User: What is the target, and where does the binder sit?

Expert: It is a lumazine-binding protein from Flavobacteriaceae, possibly a single domain. The site combines hydrophobic strand residues with charged side chains, a lysine-bearing helix and nearby loops. Every structure and binding effect here is a prediction, with no measurement behind it.

User: The target sequence is MKRFSFSLLFFCLTFTISAQNSSEEEAIKKTVETFFEGFHARDSVIMKSVLADGVIVQTIGKAKSGEIKLHQEDIHKVLKGIVSIPLDTDFKEVLHSFEIKIDGAMANAWTPYSLYINEEFSHCGVNNFQLFKENGDWKIIYLIDTRRREGCEEKKLK

The starting nanobody, numbered sequentially along its chain, is QVQLQESGGGLVQPGGSLRLSCAASGFTVSGYIVGWFRQAPGKEREFVAASFPAIGETNYADSVKGRFTISTDNAKNTVYLQMNSLNSGDTAVYYCAAAINIRGISLRDFDPFYWGQGTQVTVSS

Co-folded model of the target and the binder:
Amino acid sequence: MKRFSFSLLFFCLTFTISAQNSSEEEAIKKTVETFFEGFHARDSVIMKSVLADGVIVQTIGKAKSGEIKLHQEDIHKVLKGIVSIPLDTDFKEVLHSFEIKIDGAMANAWTPYSLYINEEFSHCGVNNFQLFKENGDWKIIYLIDTRRREGCEEKKLK
Amino acid sequence: QVQLQESGGGLVQPGGSLRLSCAASGFTVSGYIVGWFRQAPGKEREFVAASFPAIGETNYADSVKGRFTISTDNAKNTVYLQMNSLNSGDTAVYYCAAAINIRGISLRDFDPFYWGQGTQVTVSS
């Protein structure tokens, strides 16, 4: 009698933990999608809504010299640059997949991407997001991406 | 259609000055990273100068700092390169370029999306 009740309680705990992790994955995906909603809309208020204070932004890419460089960006300059893109210029970042890992209030999202400008392929790479759950909301605390024109899977916009 | 058209090249003596112009059509220069590259005979195209007016930033190659000035005239949708104290090492075809800085990248390492046809600058005595 007591062993059956203990086993049932243990099963309920494992089920609720599994459901919470699935819900957290969707919330993390939503945070990343909201950032790109703001990006595509040229809306710094939307983008800031999912960025933590003091967010770190970096990019790794090959310079014209062939040297691989790490570049650290000022988030205020990044946001101002995006907002300033003229309305007659289309751009679209396509995320090909989400790979999400969660440890308590910390998460990572790995998102391979392709960027298109006026429906023409620009570059590809991977976004690596680090997230922190602050007051019930997932916020981006660190974003680093790679940028390249080689080894890309080019996809048509649709 | 997006076009960039350079003008203002020519023959100049050492120590002289030229102003290159790049007229843009099909897009608004103030929202883009705009810049100049050059290619000397037998050499690869190299970065000269870039401007990102929306964030108030400019960047210059070390070989031209203090001698060249990039600027824009939004009313004319035109990019300029003022070249002073010219020497024989400045002889090249000069290309105007424009790109969108979507993801925040060093101005020197941006990947130009649009190119002009080029204008010849020749410095000789």
């Amino acid at each position: 009698m007591k062993r059956f009740s203990f086993s049932l309680l243990f099963f309920c705990l494992t089920f609720t933990i599994s459901a919470q992790n699935s819900s957290e994955e969707e919330a993390i995906k939503k945070t990343v999608e909201t950032f790109f909603e703001g990006f595509h809309a040229r809306d710094s208020v939307i983008m800031k809504s999912v960025l933590a204070d003091g967010v770190i932004v970096q990019t790794i890419g090959k310079a014209k010299s062939g040297e691989i460089k790490l570049h650290q960006e000022d988030i205020h300059k990044v946001l101002k640059g995006i907002v300033s893109i003229p309305l007659d210029t289309d751009f679209k970042e396509v995320l090909h997949s989400f790979e999400i890992k969660i440890d308590g209030a910390m998460a990572n999202a790995w998102t391979p991407y392709s960027l298109y400008i006026n429906e023409e392929f620009s570059h590809c790479g991977v976004n690596n997001f680090q997230l922190f759950k602050e007051n019930g909301d997932w916020k981006i605390i660190y974003l680093i991406d790679t940028r390249r024109r080689e080894g890309c899977e080019e996809k048509k916009l649709k | 259609q997006v076009q960039l058209q350079e003008s203002g090249g020519g023959l100049v003596q050492p120590g002289g000055s030229l102003r290159l112009s790049c007229a843009a059509s099909g897009f608004t220069v103030s929202g883009y990273i705009v810049g100049w590259f050059r290619q000397a005979p037998g050499k690869e195209r190299e970065f000269v100068a870039a401007s990102f007016p929306a964030i108030g930033e400019t960047n210059y190659a070390d070989s031209v700092k203090g001698r060249f000035t990039i600027s824009t005239d939004n009313a004319k949708n035109t990019v300029y390169l003022q070249m002073n104290s010219l020497n024989s090492g400045d002889t090249a075809v000069y290309y105007c370029a424009a790109a969108i800085n979507i993801r925040g990248i060093s101005l020197r390492d941006f990947d130009p999306f649009y190119w002009g046809q080029g204008t010849q600058v020749t410095v000789s005595s």

The first round makes the nanobody mutation I105->W in CDR3. I105 packs against target T59 and R147, and its backbone hydrogen-bonds to E73. What is the predicted consequence?

Expert: None, essentially, so the starting design remains the current lead. Tryptophan keeps the backbone bond but loses the packing, suggesting that this packing contributes little.

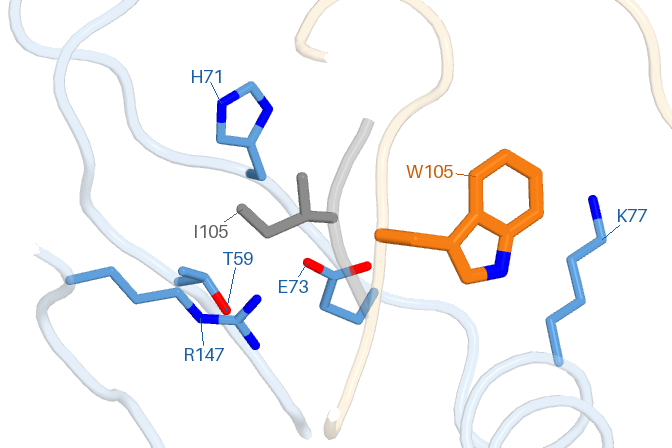
I105->W beside target T59, H71, E73, K77 and R147, with the old side chain gray, the new one orange and target residues blue. Dashes in these pictures mark polar contacts in a single prediction; some don't hold up in repeat predictions, and the text doesn't count them.

User: Next come A54->V in CDR2 and R108->K in CDR3. A54 grazes target K80 and S84, while R108 has no stable contact. Would the pair bind any differently?

Expert: Yes, more strongly in the model, and both mutations carry forward. V54 packs against target K80 and S84 and makes a backbone hydrogen bond to K80. K108 remains uninvolved, while binder D109 gains a hydrogen bond to target H71. Valine plausibly fills space against the helix, though neither mutation is tested alone.

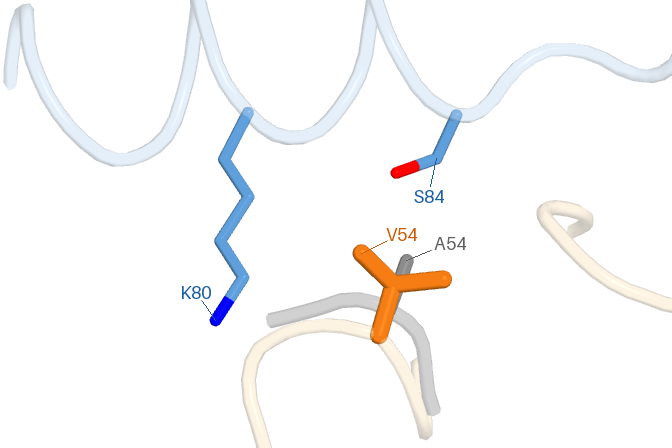
A54->V beside target K80 and S84.

User: T28 in CDR1 rests on target P86 and hydrogen-bonds to D88. G104 in CDR3 only brushes target E73, V78 and R147. How do T28->R and G104->H affect recognition?

Expert: Predicted recognition suffers. H104 packs against target T59, H71 and R147 and bonds to E73, but R28 keeps only the P86 contact. Binder Y32 also loses its packing on target T89, and binder R103 its backbone bond to target R147. Those losses may outweigh the additions.

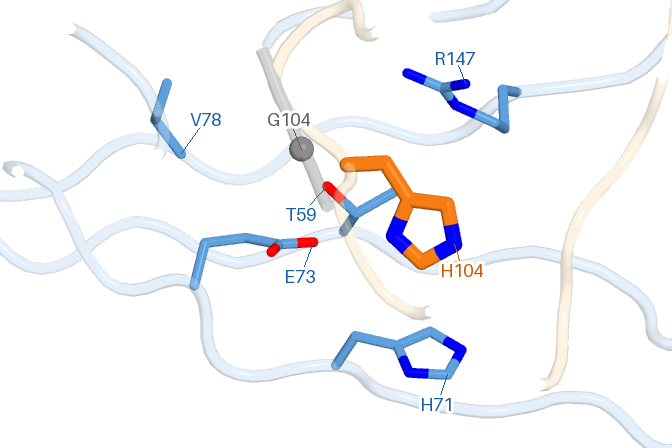
G104->H beside target T59, H71, E73, V78 and R147.

User: Briefly, T28->D with V54->A? T28 still engages target P86 and D88, and V54 lies against K80 and S84.

Expert: They severely impair predicted binding. D28 hardly reaches target P86 and loses the bond to D88, whose negative charge may repel it. A54 keeps its backbone bond but gives up its packing, and binder F113 comes off target I117. Either mutation could be responsible.

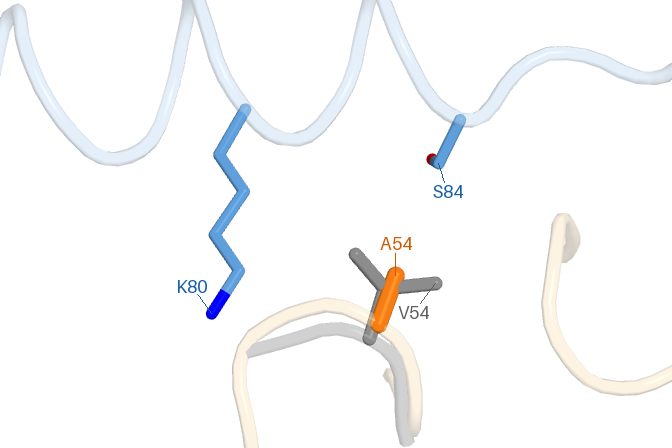
V54->A beside target K80 and S84.

User: In CDR3, I102 packs against target F39, F91 and L115, with a backbone bond to R147. D109 touches and hydrogen-bonds to target H71. Where does I102->F with D109->T stand?

Expert: Behind the current lead in predicted binding. F102 retains those contacts and adds target I85 and I117, while T109 touches H71 without the hydrogen bond. Perhaps that bond matters, or the ring fits less comfortably than its extra contacts suggest.

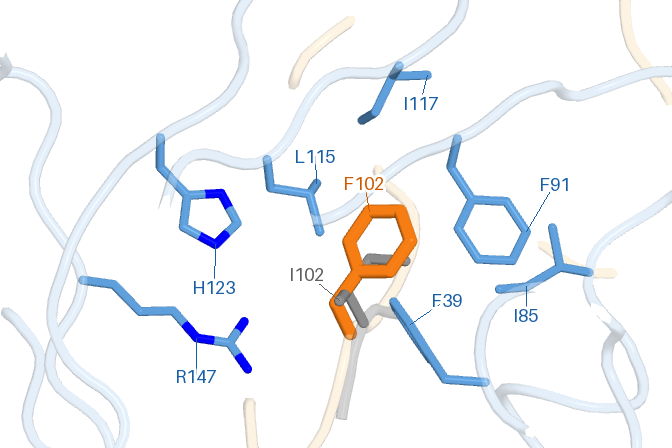
I102->F among target F39, I85, F91, L115, I117, H123 and R147.

User: R103 in CDR3 forms salt bridges with target E93 and D145, bonds to N127 and R147, and packs against F35 and F39. I105 has its backbone bond to target E73. What are R103->Y and I105->K likely to do?

Expert: Likely diminish binding greatly. Y103 touches target F39 and hydrogen-bonds to E93, but a neutral ring cannot replace the salt bridges. K105 loses the backbone bond, and binder V54 and I102 each lose a contact. Leaving two target acids without their positive partner is a plausible cause, although K105 may contribute.

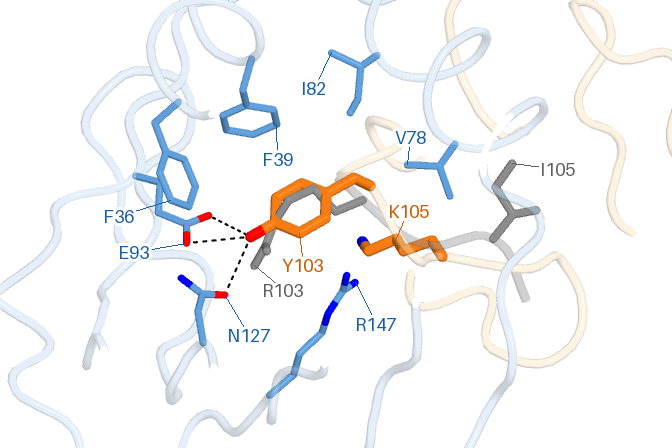
R103->Y and I105->K, with target F36, F39, V78, I82, E93, N127 and R147.

User: In CDR2, F52 rests on target G81, and I55 on K77 and K80. What is predicted for F52->N with I55->V?

Expert: Improvement, and both join the current lead. N52 has no lasting contact, while V55 keeps both lysines. In CDR3, N101 gains a backbone-to-backbone bond with target I82, G104 a backbone bond to target E73, and R103 packing against target L143, though I102 and R103 shed some other contacts. Less bulk in CDR2 may let CDR3 settle more favorably.

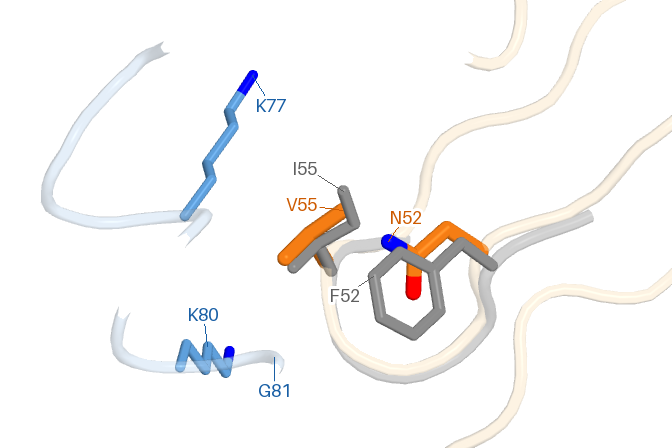
I55->V and F52->N beside target K77, K80 and G81.

User: F113 in CDR3 covers target I117, E120, F121 and S122. Would F113->V bind any differently?

Expert: Yes, more weakly by prediction. V113 reaches only I117. Binder I102 regains target L115, but binder R103 loses target V78 and L143, and binder G104 its backbone bond to target R147. Valine seems to give up coverage without adequate compensation, unsettling the loop.

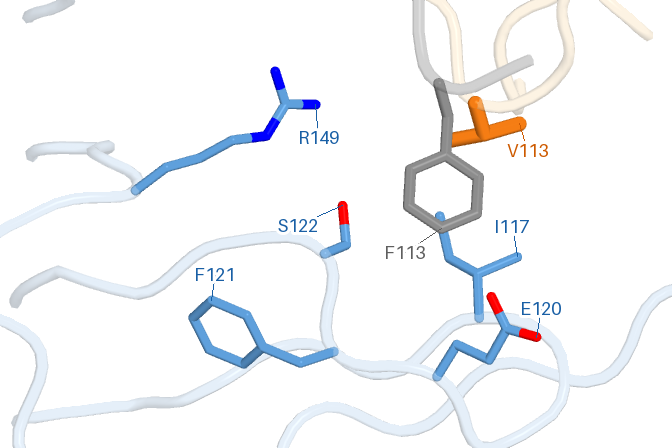
F113->V beside target I117, E120, F121, S122 and R149.

User: E57 in CDR2 packs against target K77 and forms a salt bridge with it. How does E57->R affect recognition?

Expert: Modelled recognition suffers. R57 scarcely meets K77. With no other mutation involved, the likely reason is that an attractive charge pair becomes two positive charges.

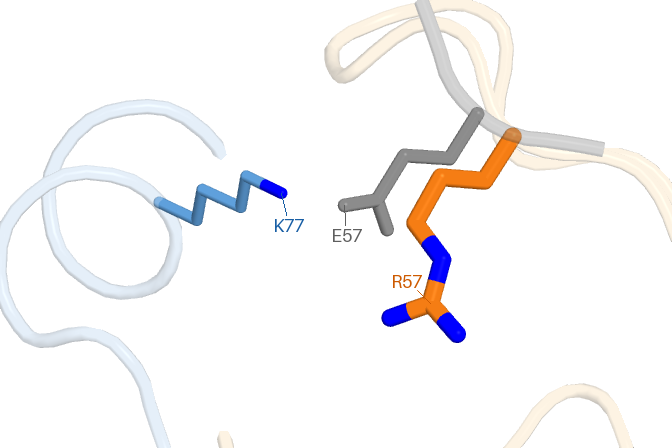
E57->R beside target K77.

User: S106 in CDR3 touches target H71, and F113 spans I117, E120, F121 and S122. Briefly, S106->Y with F113->D?

Expert: No appreciable predicted effect, so neither is kept. Y106 still touches H71, while D113 contacts I117 and hydrogen-bonds to S122. Binder F110 gains target R147, but the salt bridges from binder R103 to target E93 and binder D109 to target K69 disappear. The new hydrogen bond or the tyrosine may compensate, so a ring at 113 does not look indispensable.

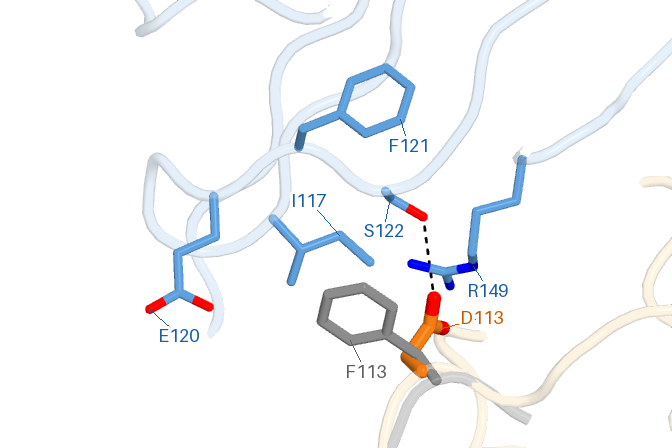
F113->D beside target I117, E120, F121, S122 and R149.

User: S30 in CDR1 skims target S84 and P86, and F113 has the same four partners. Where does S30->T with F113->L stand?

Expert: Far behind the current lead in the predictions. T30 still only skims, and L113 keeps just I117. Binder N101 and G104 lose backbone bonds, and binder R103 leaves target L143 and sits near the like-charged target R147. This resembles the valine result, hinting at a disturbed CDR3, but T30 may share the responsibility.

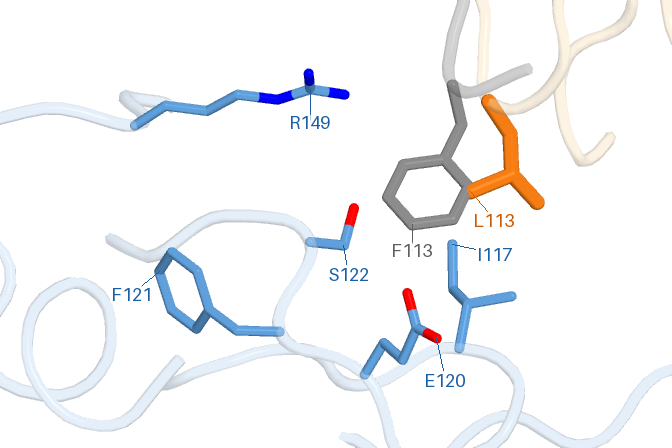
F113->L beside target I117, E120, F121, S122 and R149.

User: I100 in CDR3 packs against target F91 and I117. What is I100->T likely to do?

Expert: Likely diminish binding sharply. T100 retains only I117. Binder I102 picks up target I85, F91 and I117, yet binder T28 and N101 lose backbone bonds, and binder R103 loses target V78. A smaller, polar side chain probably suits this hydrophobic patch poorly and lets the loop shift.

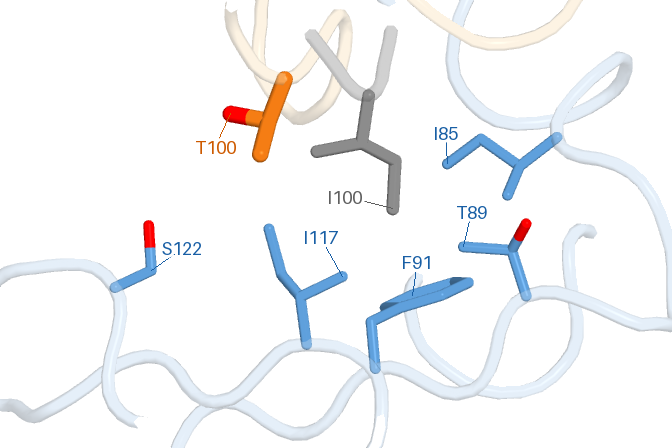
I100->T among target I85, T89, F91, I117 and S122.

User: V54 packs against target K80 and S84 and bonds to K80, while E57 pairs with K77. What is predicted for V54->Q with E57->Y?

Expert: Decline, and a large one. The model finds no reliable placement for this variant, so its contacts cannot explain the result. Tyrosine cannot form the salt bridge to target K77, and glutamine may fit the helix poorly, but both ideas are conjecture.

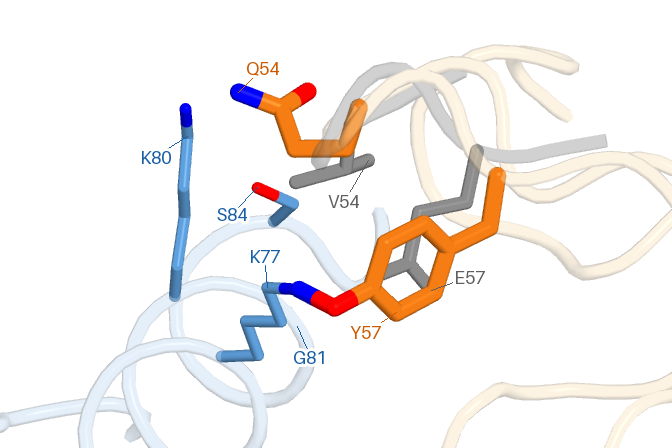
V54->Q and E57->Y, with target K77, K80, G81 and S84.

User: N101 rests on target G81 and bonds backbone to backbone with I82. I105 now only grazes target E73 and R147. Would N101->V with I105->K bind any differently?

Expert: Yes, far more weakly in the model. V101 loses that bond and merely brushes target G81 and I85, while K105 stays marginal. Binder T28 and G104 lose backbone bonds, and binder D109 its salt bridge to target K69. Branched valine may distort the loop, but K105 appears in both this and an earlier large decline, so it is also suspect.

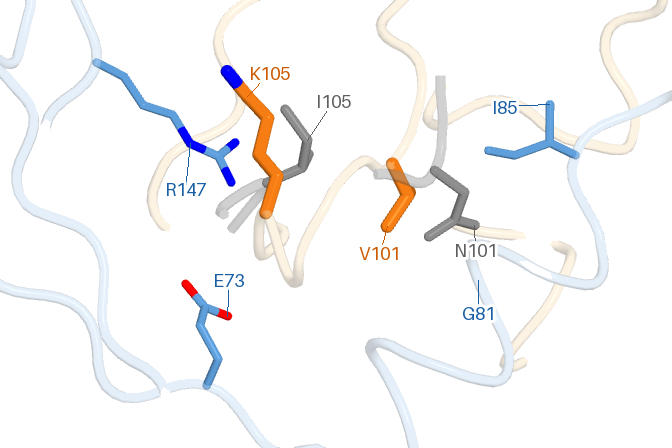
N101->V and I105->K, with target E73, G81, I85 and R147.

User: F27 in CDR1 makes only glancing contact with target D88. How does F27->L affect recognition?

Expert: Predicted recognition suffers. L27 has no persistent target contact, and backbone bonds from binder T28 to target D88 and binder R103 to target R147 are lost. The phenylalanine may support the shape of CDR1 from within the nanobody.

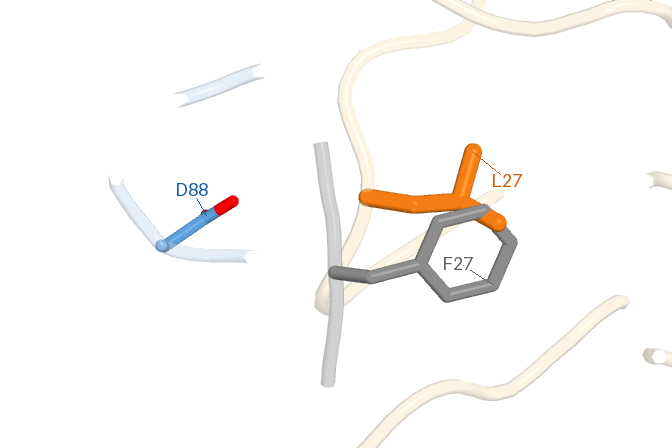
F27->L near target D88.

User: G31 in CDR1 lightly touches target S84 and P86. Briefly, G31->T and binding?

Expert: It greatly impairs predicted binding. T31 packs against P86, but binder T28 loses its own P86 packing and both hydrogen bonds to target D88. Glycine probably provides room, or a backbone shape, that T28 needs.

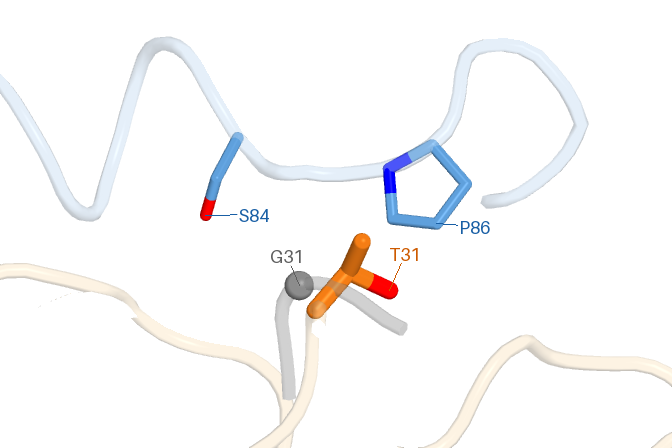
G31->T beside target S84 and P86.

User: S30 sits at the fringe of target S84 and P86. Where does S30->D stand?

Expert: Ahead in predicted binding, making it the current lead. D30 is just as peripheral, so the contacts do not explain the gain.

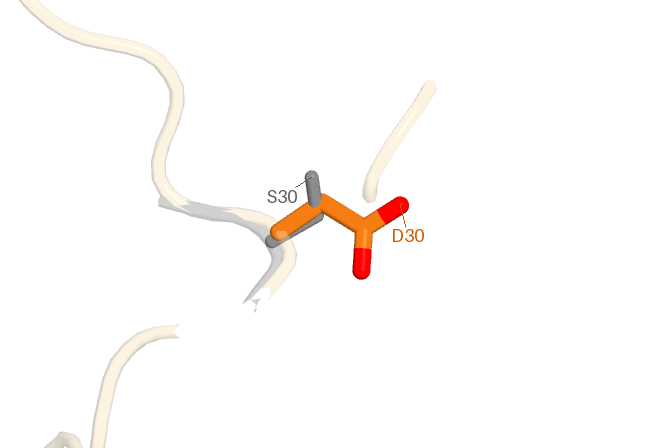
S30->D, with no target residue close enough to be drawn.

User: Which design is best overall, and what does this target want?

Expert: The best carries S30->D, F52->N, A54->V, I55->V and R108->K. It is predicted to bind far better than the start, with a confidently modelled interface. Its sequence is QVQLQESGGGLVQPGGSLRLSCAASGFTVDGYIVGWFRQAPGKEREFVAASNPVVGETNYADSVKGRFTISTDNAKNTVYLQMNSLNSGDTAVYYCAAAINIRGISLKDFDPFYWGQGTQVTVSS

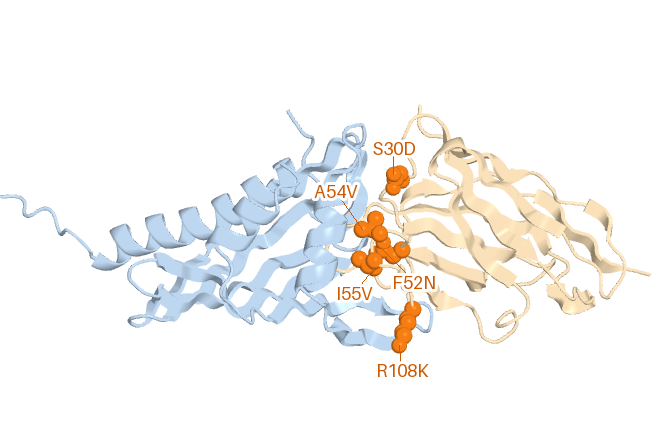
The final complex, with the target pale blue, the nanobody pale orange and side chains that differ from the start as orange spheres.

In CDR3, the predictions favor hydrophobic I100 against target F91 and I117, with I102 against target F39 and positive R103 reaching target E93 and D145. N101 and G104 supply backbone bonds. At 113, phenylalanine beats valine, although aspartate is tolerated alongside Y106.

In CDR2, they favor compact valines at 54 and 55 against the target helix, together with N52, and a negative charge at 57 facing target K77. In CDR1, they favor F27, D30 and G31 around T28, whose hydroxyl can hydrogen-bond to target D88.

They disfavor a polar threonine at 100, a positive charge at 57, added bulk at 31 and a smaller residue at 27. Charged replacements at 28, lysine at 105 and tyrosine at 103 also look risky, though each appears only in paired mutations. Extra local contact does not reliably improve predicted binding when it comes with lost hydrogen bonds elsewhere.